Mutations in a nanobody designed against an archaeal heavy-metal-associated domain

The target was a heavy-metal-associated domain-containing protein from Archaea, with this sequence: MVDRTYTMHIGGMTCDGCSGRVSSVLLSTPGIIEAKISHNSNSGVIVAHESFSSREIIKIIQSTGYEANEK

The starting nanobody, numbered sequentially along its chain, was: QVQLQESGGGLVQAGGSLRLSCAASGGSSSIRLAAWFRQAPGKAREFAAGINLINGRTDYEDSVKGRFTISRDNAKNTMYLQMNSLKPEDTAVYYCAADETLRRRIPTSESKYDYWGKGTQVTVSS

Computed backbone of the complex, before any changes:
């Protein structure tokens, strides 16, 4: 089983509560293993199973109301 | 930077109880995982208990399961370790540890925790 690391730009987060919610929503998705989301650097590092696509991760982040694109 | 400070250590007789506290400051709202590690004299530091600060899930080393309870008070940025039915083999320096990466499983490796307290001594006399 191979995990991949995805690095994202995430715009619009203003506090640790915002980034915490993004982390929580990501980790509620089967196949996502780790998330470190920082509002200070407008970024996220996500570890997920290799079968996951960047587009799927972007959609999940966007569902929380924030801008997202792969770096 | 996040700072962690332990308190509540001391000397207690076997069968007794202690409650350790770990207060977090300096950006503590970014912490997602927390844990207690312990190091007995001459031994490697080992995981004792951990908690996911977002959903409240916990995990315990087998030798403390049923005797130790980790808990949190997010409003006070403090976590606790309630230690009951203490044994002489529980004698160790207890360290609070924390990390900003949310993980599906609570890590038991010390390398997965970026922030550490200075430790508090717990001594259990027979």
């Amino acid at each position: 089983m191979v995990d991949r690391t995805y690095t994202m730009h995430i715009g619009g987060m203003t506090c640790d509560g915002c980034s915490g919610r993004v982390s929580s929503v990501l980790l509620s998705t089967p196949g996502i293993i780790e998330a470190k989301i920082s509002h200070n650097s407008n970024s996220g590092v996500i570890v997920a199973h290799e079968s996951f696509s960047s587009r799927e991760i972007i959609k999940i982040i966007q569902s929380t109301g924030y801008e997202a694109n792969e770096k | 930077q996040v700072q962690l400070q332990e308190s509540g250590g001391g000397l207690v007789q076997a069968g007794g109880s202690l409650r350790l506290s770990c207060a977090a400051s300096g950006g503590s709202s970014s912490i997602r995982l927390a844990a207690w590690f312990r190091q007995a004299p001459g031994k490697a530091r080992e995981f004792a208990a951990g908690i996911n600060l977002i959903n409240g899930r916990t995990d315990y080393e087998d030798s403390v399961k049923g005797r130790f309870t980790i808990s949190r008070d997010n409003a006070k940025n403090t976590m606790y370790l309630q230690m009951n039915s203490l044994k002489p083999e529980d004698t160790a320096v207890y360290y609070c540890a924390a990390d900003e990466t949310l993980r599906r499983r609570i890590p038991t490796s010390e390398s997965k925790y970026d922030y550490w307290g200075k430790g508090t001594q717990v001594t259990v006399s027979s």

All structures and outcomes below were computed, and none was confirmed by experiment.

The first candidate changed the nanobody's Arg32 to Gln in CDR1 and Arg104 to Lys in CDR3. Together these mutations were predicted to weaken binding greatly, and the starting design remained the incumbent, the best design so far. Arg32 had hydrogen bonded to the target's Ser19 and Asp16 backbone, and Arg104 to the backbone of target residues Leu27, Thr29, Ile32 and Ile33. Lysine keeps the charge but lacks arginine's broad array of hydrogen-bond donors, while glutamine is shorter and neutral. The candidate had no reliable binding pose, and either mutation could have been responsible.

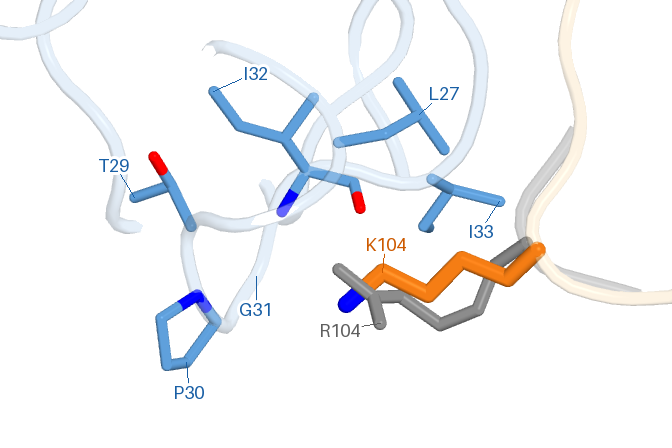
Arg104 to Lys near target residues Leu27 through Ile33, with the old side chain in gray, the new one in orange and the target's residues in blue. The close-ups each come from a single predicted structure, whose polar contacts are dashed; only those that persist from model to model count as bonds in the text.

The Ile54 to Met variant, altered in CDR2, was predicted to bind far more avidly than the incumbent, and replaced it. Ile54 had only grazed Ser24 on a target helix, whereas Met54 packed against Gly20, a turn away. Glycine leaves the helix surface exposed, and the longer, unbranched methionine probably reached it more easily.

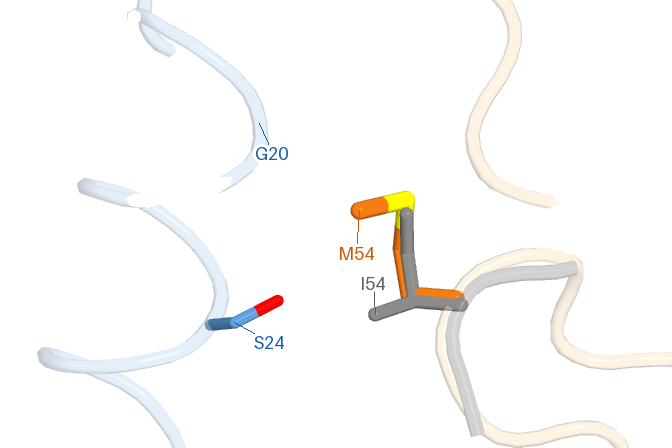
Ile54 to Met beside target residues Gly20 and Ser24.

In terms of predicted binding, Arg104 to Gln was a step backward from the incumbent. Gln104 kept the backbone hydrogen bonds to the target's Leu27, Ile32 and Ile33 and packed against Leu27 and Ile33, but lost the bond to Thr29. Arginine's reach and positive charge likely suited the backbone carbonyls where this target helix gives way to a loop.

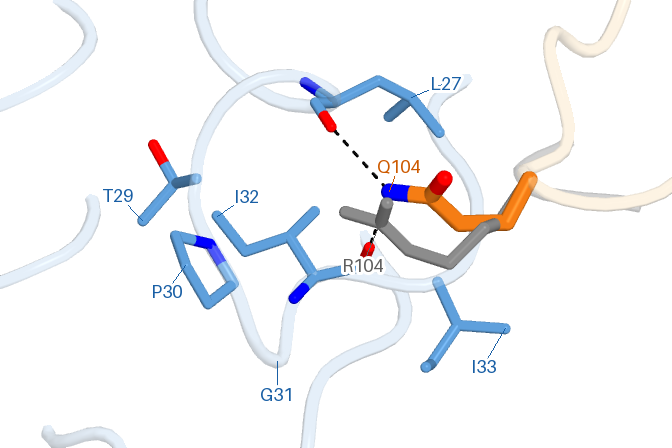
Arg104 to Gln with target residues Leu27, Thr29, Ile32 and Ile33.

Ser30 to Ala, in CDR1, left predicted binding essentially unchanged, and the incumbent was kept. Both side chains made only marginal contact with the target's Asp16, suggesting that the serine hydroxyl contributed little.

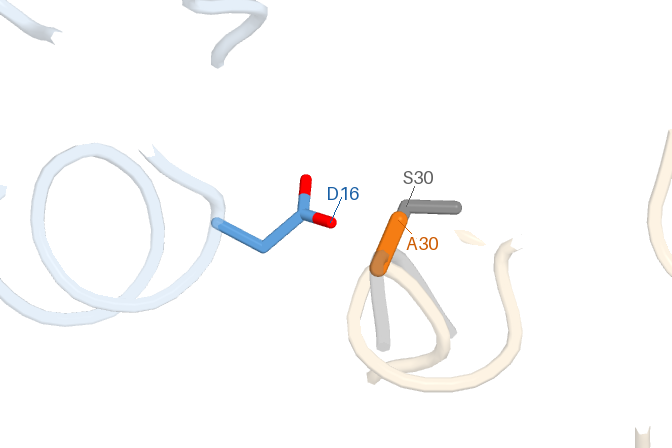
Ser30 to Ala near the target's Asp16.

The variant combining Ser30 to Asn with Arg103 to Ser was expected to bind far less avidly than the incumbent. No dependable complex was obtained. In CDR3, Arg103 had packed against the target's Glu34 and formed a salt bridge with it, which a short, neutral serine cannot do. That loss was a plausible cause, although the larger residue at position 30 may also have interfered.

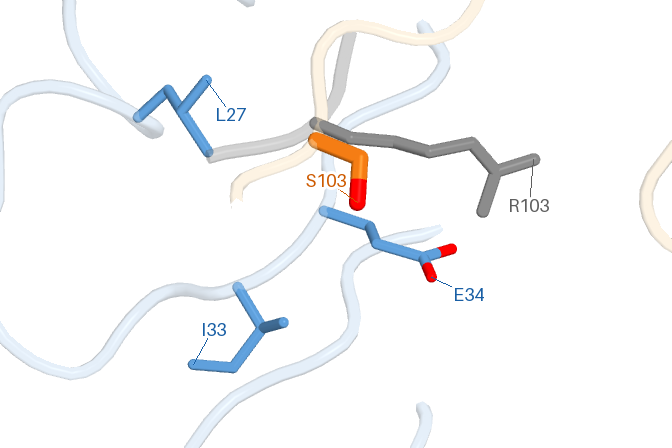
Arg103 to Ser with target residues Leu27, Ile33 and Glu34.

For predicted binding, Leu102 to Tyr in CDR3 was a large step backward. Leu102 had rested against Ser23 and Leu27 of the target helix while its backbone hydrogen bonded to that of Ala35 in a neighboring strand. With tyrosine, the nanobody could not be placed with confidence. The rigid, hydroxyl-bearing ring probably fitted poorly in a space suited to a compact aliphatic group.

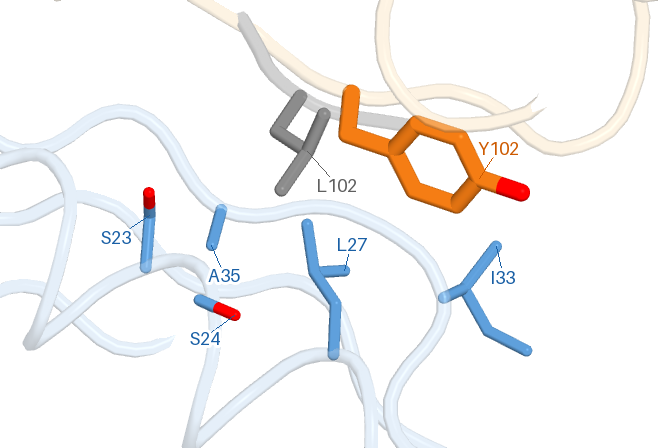
Leu102 to Tyr among target residues Ser23, Leu27 and Ala35.

Ser30 to His together with Leu102 to Ser sharply weakened predicted binding. The binding mode again became uncertain. Serine is too small and polar to reproduce leucine's packing on the target's Ser23 and Leu27, though an effect of the histidine near the target's Asp16 could not be excluded.

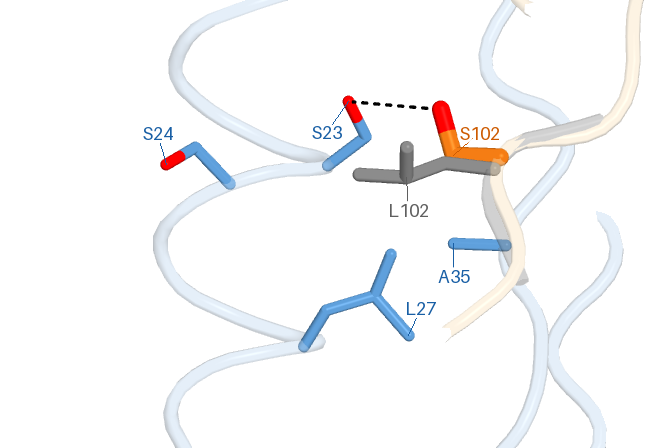
Leu102 to Ser with target residues Ser23, Leu27 and Ala35.

A candidate carrying Ser29 to Asp and Arg104 to Tyr was predicted to bind much less avidly than the incumbent. It yielded no trustworthy pose. The nanobody's Ser29, in CDR1, had packed against and hydrogen bonded to the target's Asp16, so an aspartate there might have been repelled. Tyrosine, for its part, could hardly replace arginine's hydrogen bonds to the target loop. The two effects were not separable.

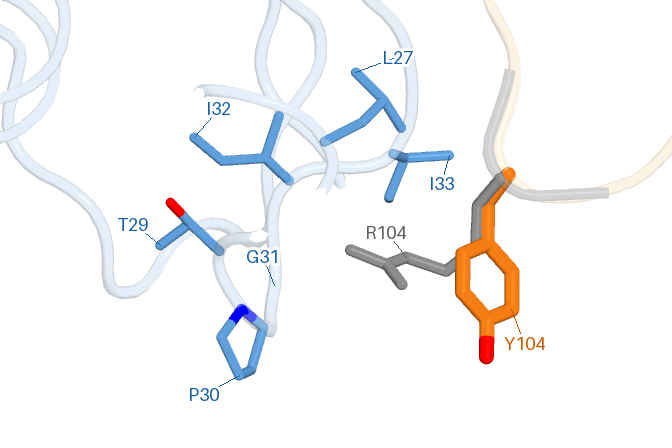
Arg104 to Tyr near target residues Leu27, Thr29, Ile32 and Ile33.

In predicted binding, Ser28 to Ala combined with Ser30 to Ala was an improvement, and this candidate became the incumbent. Position 28 of CDR1 had no persistent target contact before or after, and position 30 still only brushed the target's Asp16. Because Ser30 to Ala alone had been neutral, the gain probably came from Ala28 or from the pairing. The contacts did not explain it.

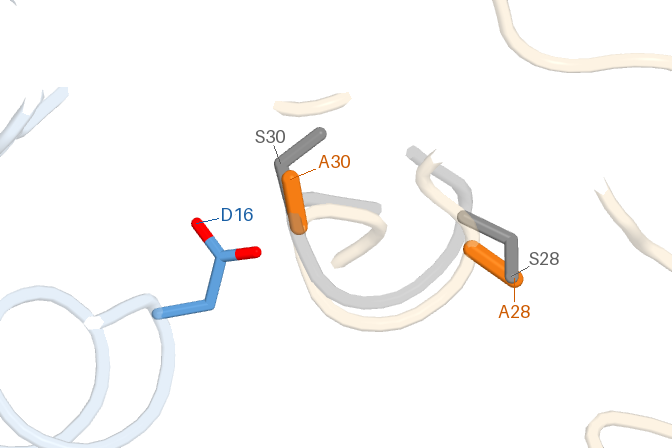
Ser28 to Ala and Ser30 to Ala, shown with the target's Asp16.

Arg32 to Gln with Thr101 to Glu was predicted to weaken binding severely. The model gave no reliable arrangement of the two proteins. Arg32's hydrogen bonds to the target's Asp16 and Ser19 were again at stake. Thr101, in CDR3, had packed on the target's Lys36, and a glutamate could have paired with that lysine but would also have lain near the target's acidic Glu34. Neither mutation was tested alone.

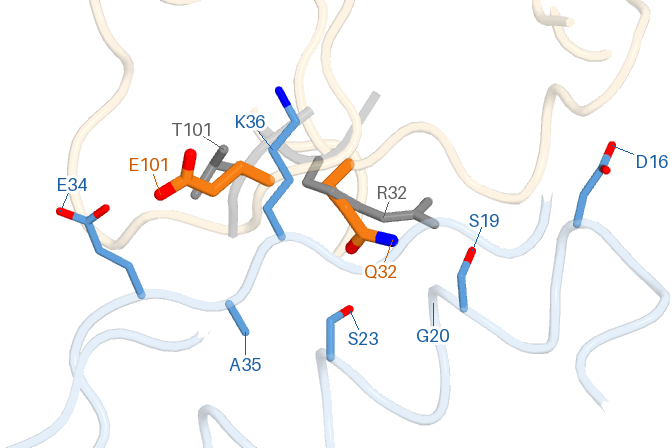
Thr101 to Glu and Arg32 to Gln with target residues Asp16, Ser19, Glu34 and Lys36.

The Arg105 to Tyr variant was expected to bind about as well as the incumbent and was not carried forward. Arg105 in CDR3 had made no lasting contact, whereas the tyrosine packed against the target's Ile33. An added hydrophobic contact was thus not enough to improve the prediction.

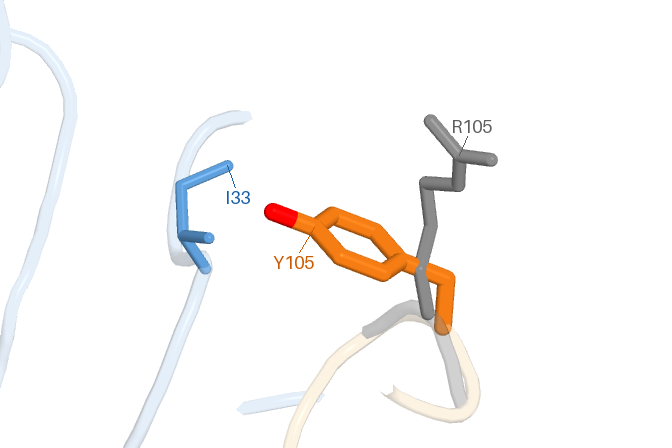
Arg105 to Tyr beside the target's Ile33.

Leu33 to Glu, in CDR1, together with Thr101 to Trp was an advance in predicted binding, and both mutations entered the incumbent. Where threonine had packed only on Lys36, Trp101 spread across the target's strand residues Glu34, Ala35, Lys36 and Val45. The gain came despite the loss of a salt bridge between the nanobody's Glu100 and the target's Lys36. Nanobody position 33 made no consistent contact in either form, so the broad indole ring was the likelier contributor, although this pair could not establish that.

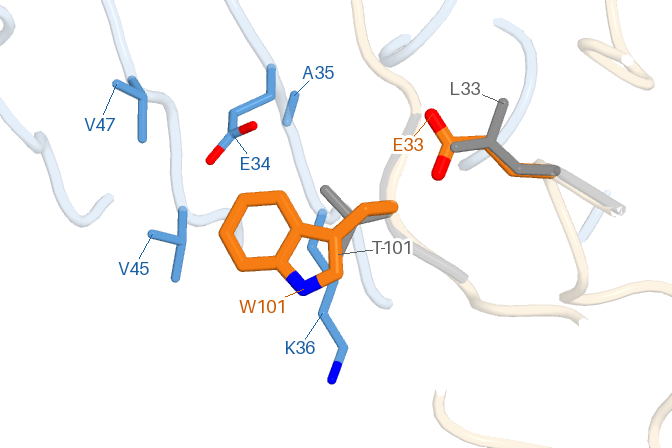
Thr101 to Trp and Leu33 to Glu with target residues Glu34, Ala35, Lys36 and Val45.

Ser29 to Thr combined with Arg32 to Tyr greatly weakened predicted binding. The nanobody's Thr29 lost contact with the target's Asp16 and only skimmed its Asn40. Tyr32 kept a hydrogen bond to the target's Ser19 and added packing and a backbone hydrogen bond at Gly20, but no longer bonded to Asp16. The nanobody's Ala30 now packed on Asp16, and Glu100 regained its salt bridge with the target's Lys36. These gains apparently did not make up for the hydrogen bonds to Asp16 lost at both mutated positions.

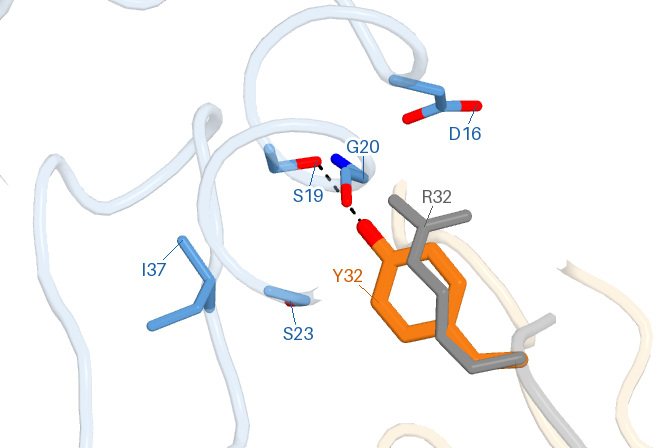
Arg32 to Tyr with target residues Asp16, Ser19 and Gly20.

The Leu102 to Gln variant was predicted to bind less avidly than the incumbent. Gln102 preserved the backbone hydrogen bond with the target's Ala35, but traded packing on Ser23 and Leu27 for a hydrogen bond to Ser23. Taken with the tyrosine and serine candidates, this suggested that the site favored both leucine's size and its nonpolar character.

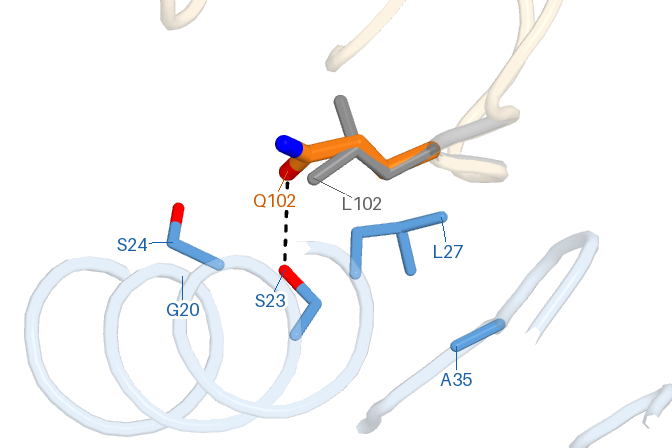
Leu102 to Gln with target residues Ser23, Leu27 and Ala35.

In terms of predicted binding, Ser29 to Asn with Trp101 to Lys was a major setback. No well-defined pose emerged. Lysine removed the ring that had covered the target's strands and may have placed a positive charge beside its Lys36. Asparagine may also have disturbed the close contact between the nanobody's Ser29 and the target's Asp16.

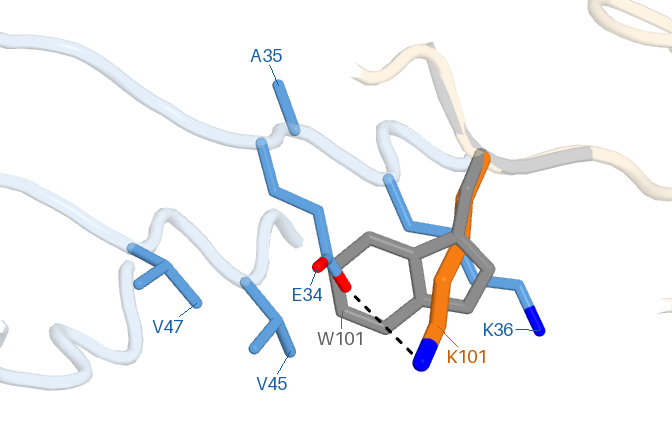
Trp101 to Lys with target residues Glu34, Ala35, Lys36 and Val45.

Ser29 to Lys together with Arg103 to Val was predicted to weaken binding by a wide margin. This candidate also lacked a credible pose. Lysine might have complemented the charge of the target's Asp16, but is much longer than the serine it replaced, and valine could not maintain the salt bridge to the target's Glu34. Their separate contributions remained unknown.

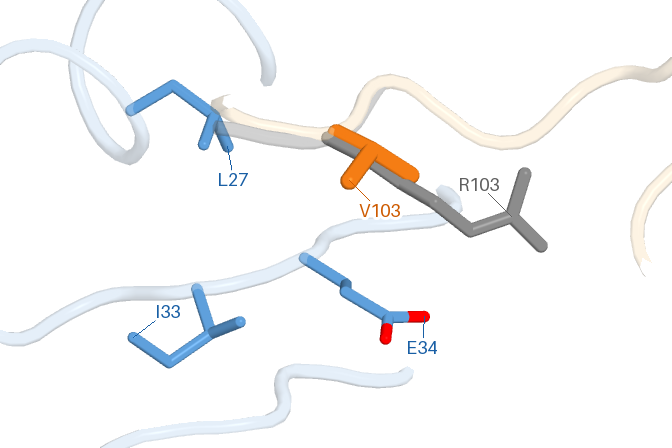
Arg103 to Val near target residues Leu27, Ile33 and Glu34.

The Trp101 to Gln variant was expected to bind far less avidly than the incumbent. Gln101 still packed on the target's Lys36 but lost Glu34, Ala35 and Val45. As a single mutation, it showed that the incumbent's prediction depended heavily on the tryptophan, probably through its wide coverage of the strands.

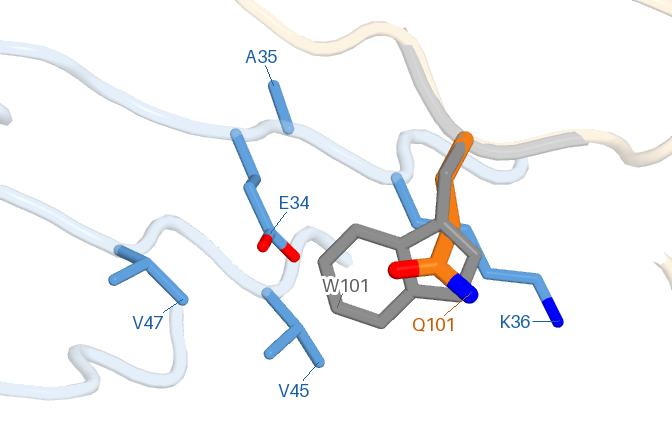
Trp101 to Gln with target residues Glu34, Ala35, Lys36 and Val45.

The best design overall carried Ser28 to Ala, Ser30 to Ala, Leu33 to Glu, Ile54 to Met and Thr101 to Trp. It was predicted to bind far better than the starting nanobody, with a confidently modelled interface. Its sequence was: QVQLQESGGGLVQAGGSLRLSCAASGGASAIREAAWFRQAPGKAREFAAGINLMNGRTDYEDSVKGRFTISRDNAKNTMYLQMNSLKPEDTAVYYCAADEWLRRRIPTSESKYDYWGKGTQVTVSS

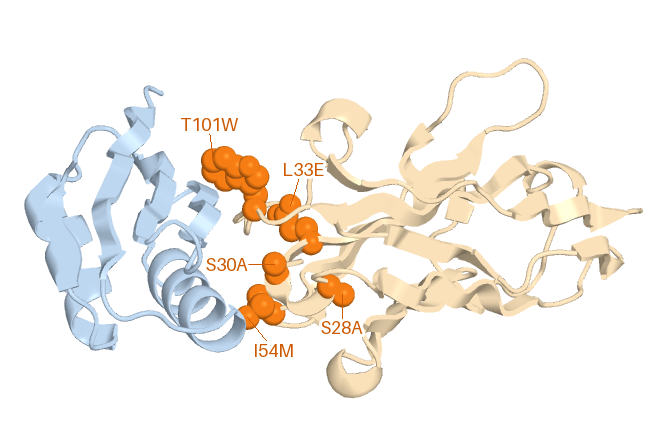
The final complex, with the target in pale blue, the nanobody in pale orange and the side chains that differ from the start as orange spheres.

Overall, the predictions favored a binder whose CDR3 matched the target's strands and adjoining helix and loop. This meant a broad aromatic side chain at position 101 over the target's Glu34 to Lys36 and Val45, a medium-sized aliphatic one at 102 against its Ser23 and Leu27, and arginine at 104 for the backbone of its Leu27, Thr29 and Ile32. Backbone hydrogen bonds from positions 102 and 104 to the target's Ala35 and Ile33 accompanied these contacts. In CDR2, a long, flexible, nonpolar residue at 54 was favored over the target's Gly20.

The predictions also supported keeping the nanobody's Ser29 and Arg32 as hydrogen-bond partners around the target's Asp16 and Ser19, and its Arg103 opposite the target's Glu34, although these were only ever changed alongside other mutations. Alanines at 28 and 30 were favored as a pair, for reasons the contacts left open. The changes disfavored were smaller polar residues at 101, polar or bulky ones at 102, and replacements for Arg104. New contacts elsewhere, or a restored salt bridge from Glu100, did not by themselves signal stronger predicted binding.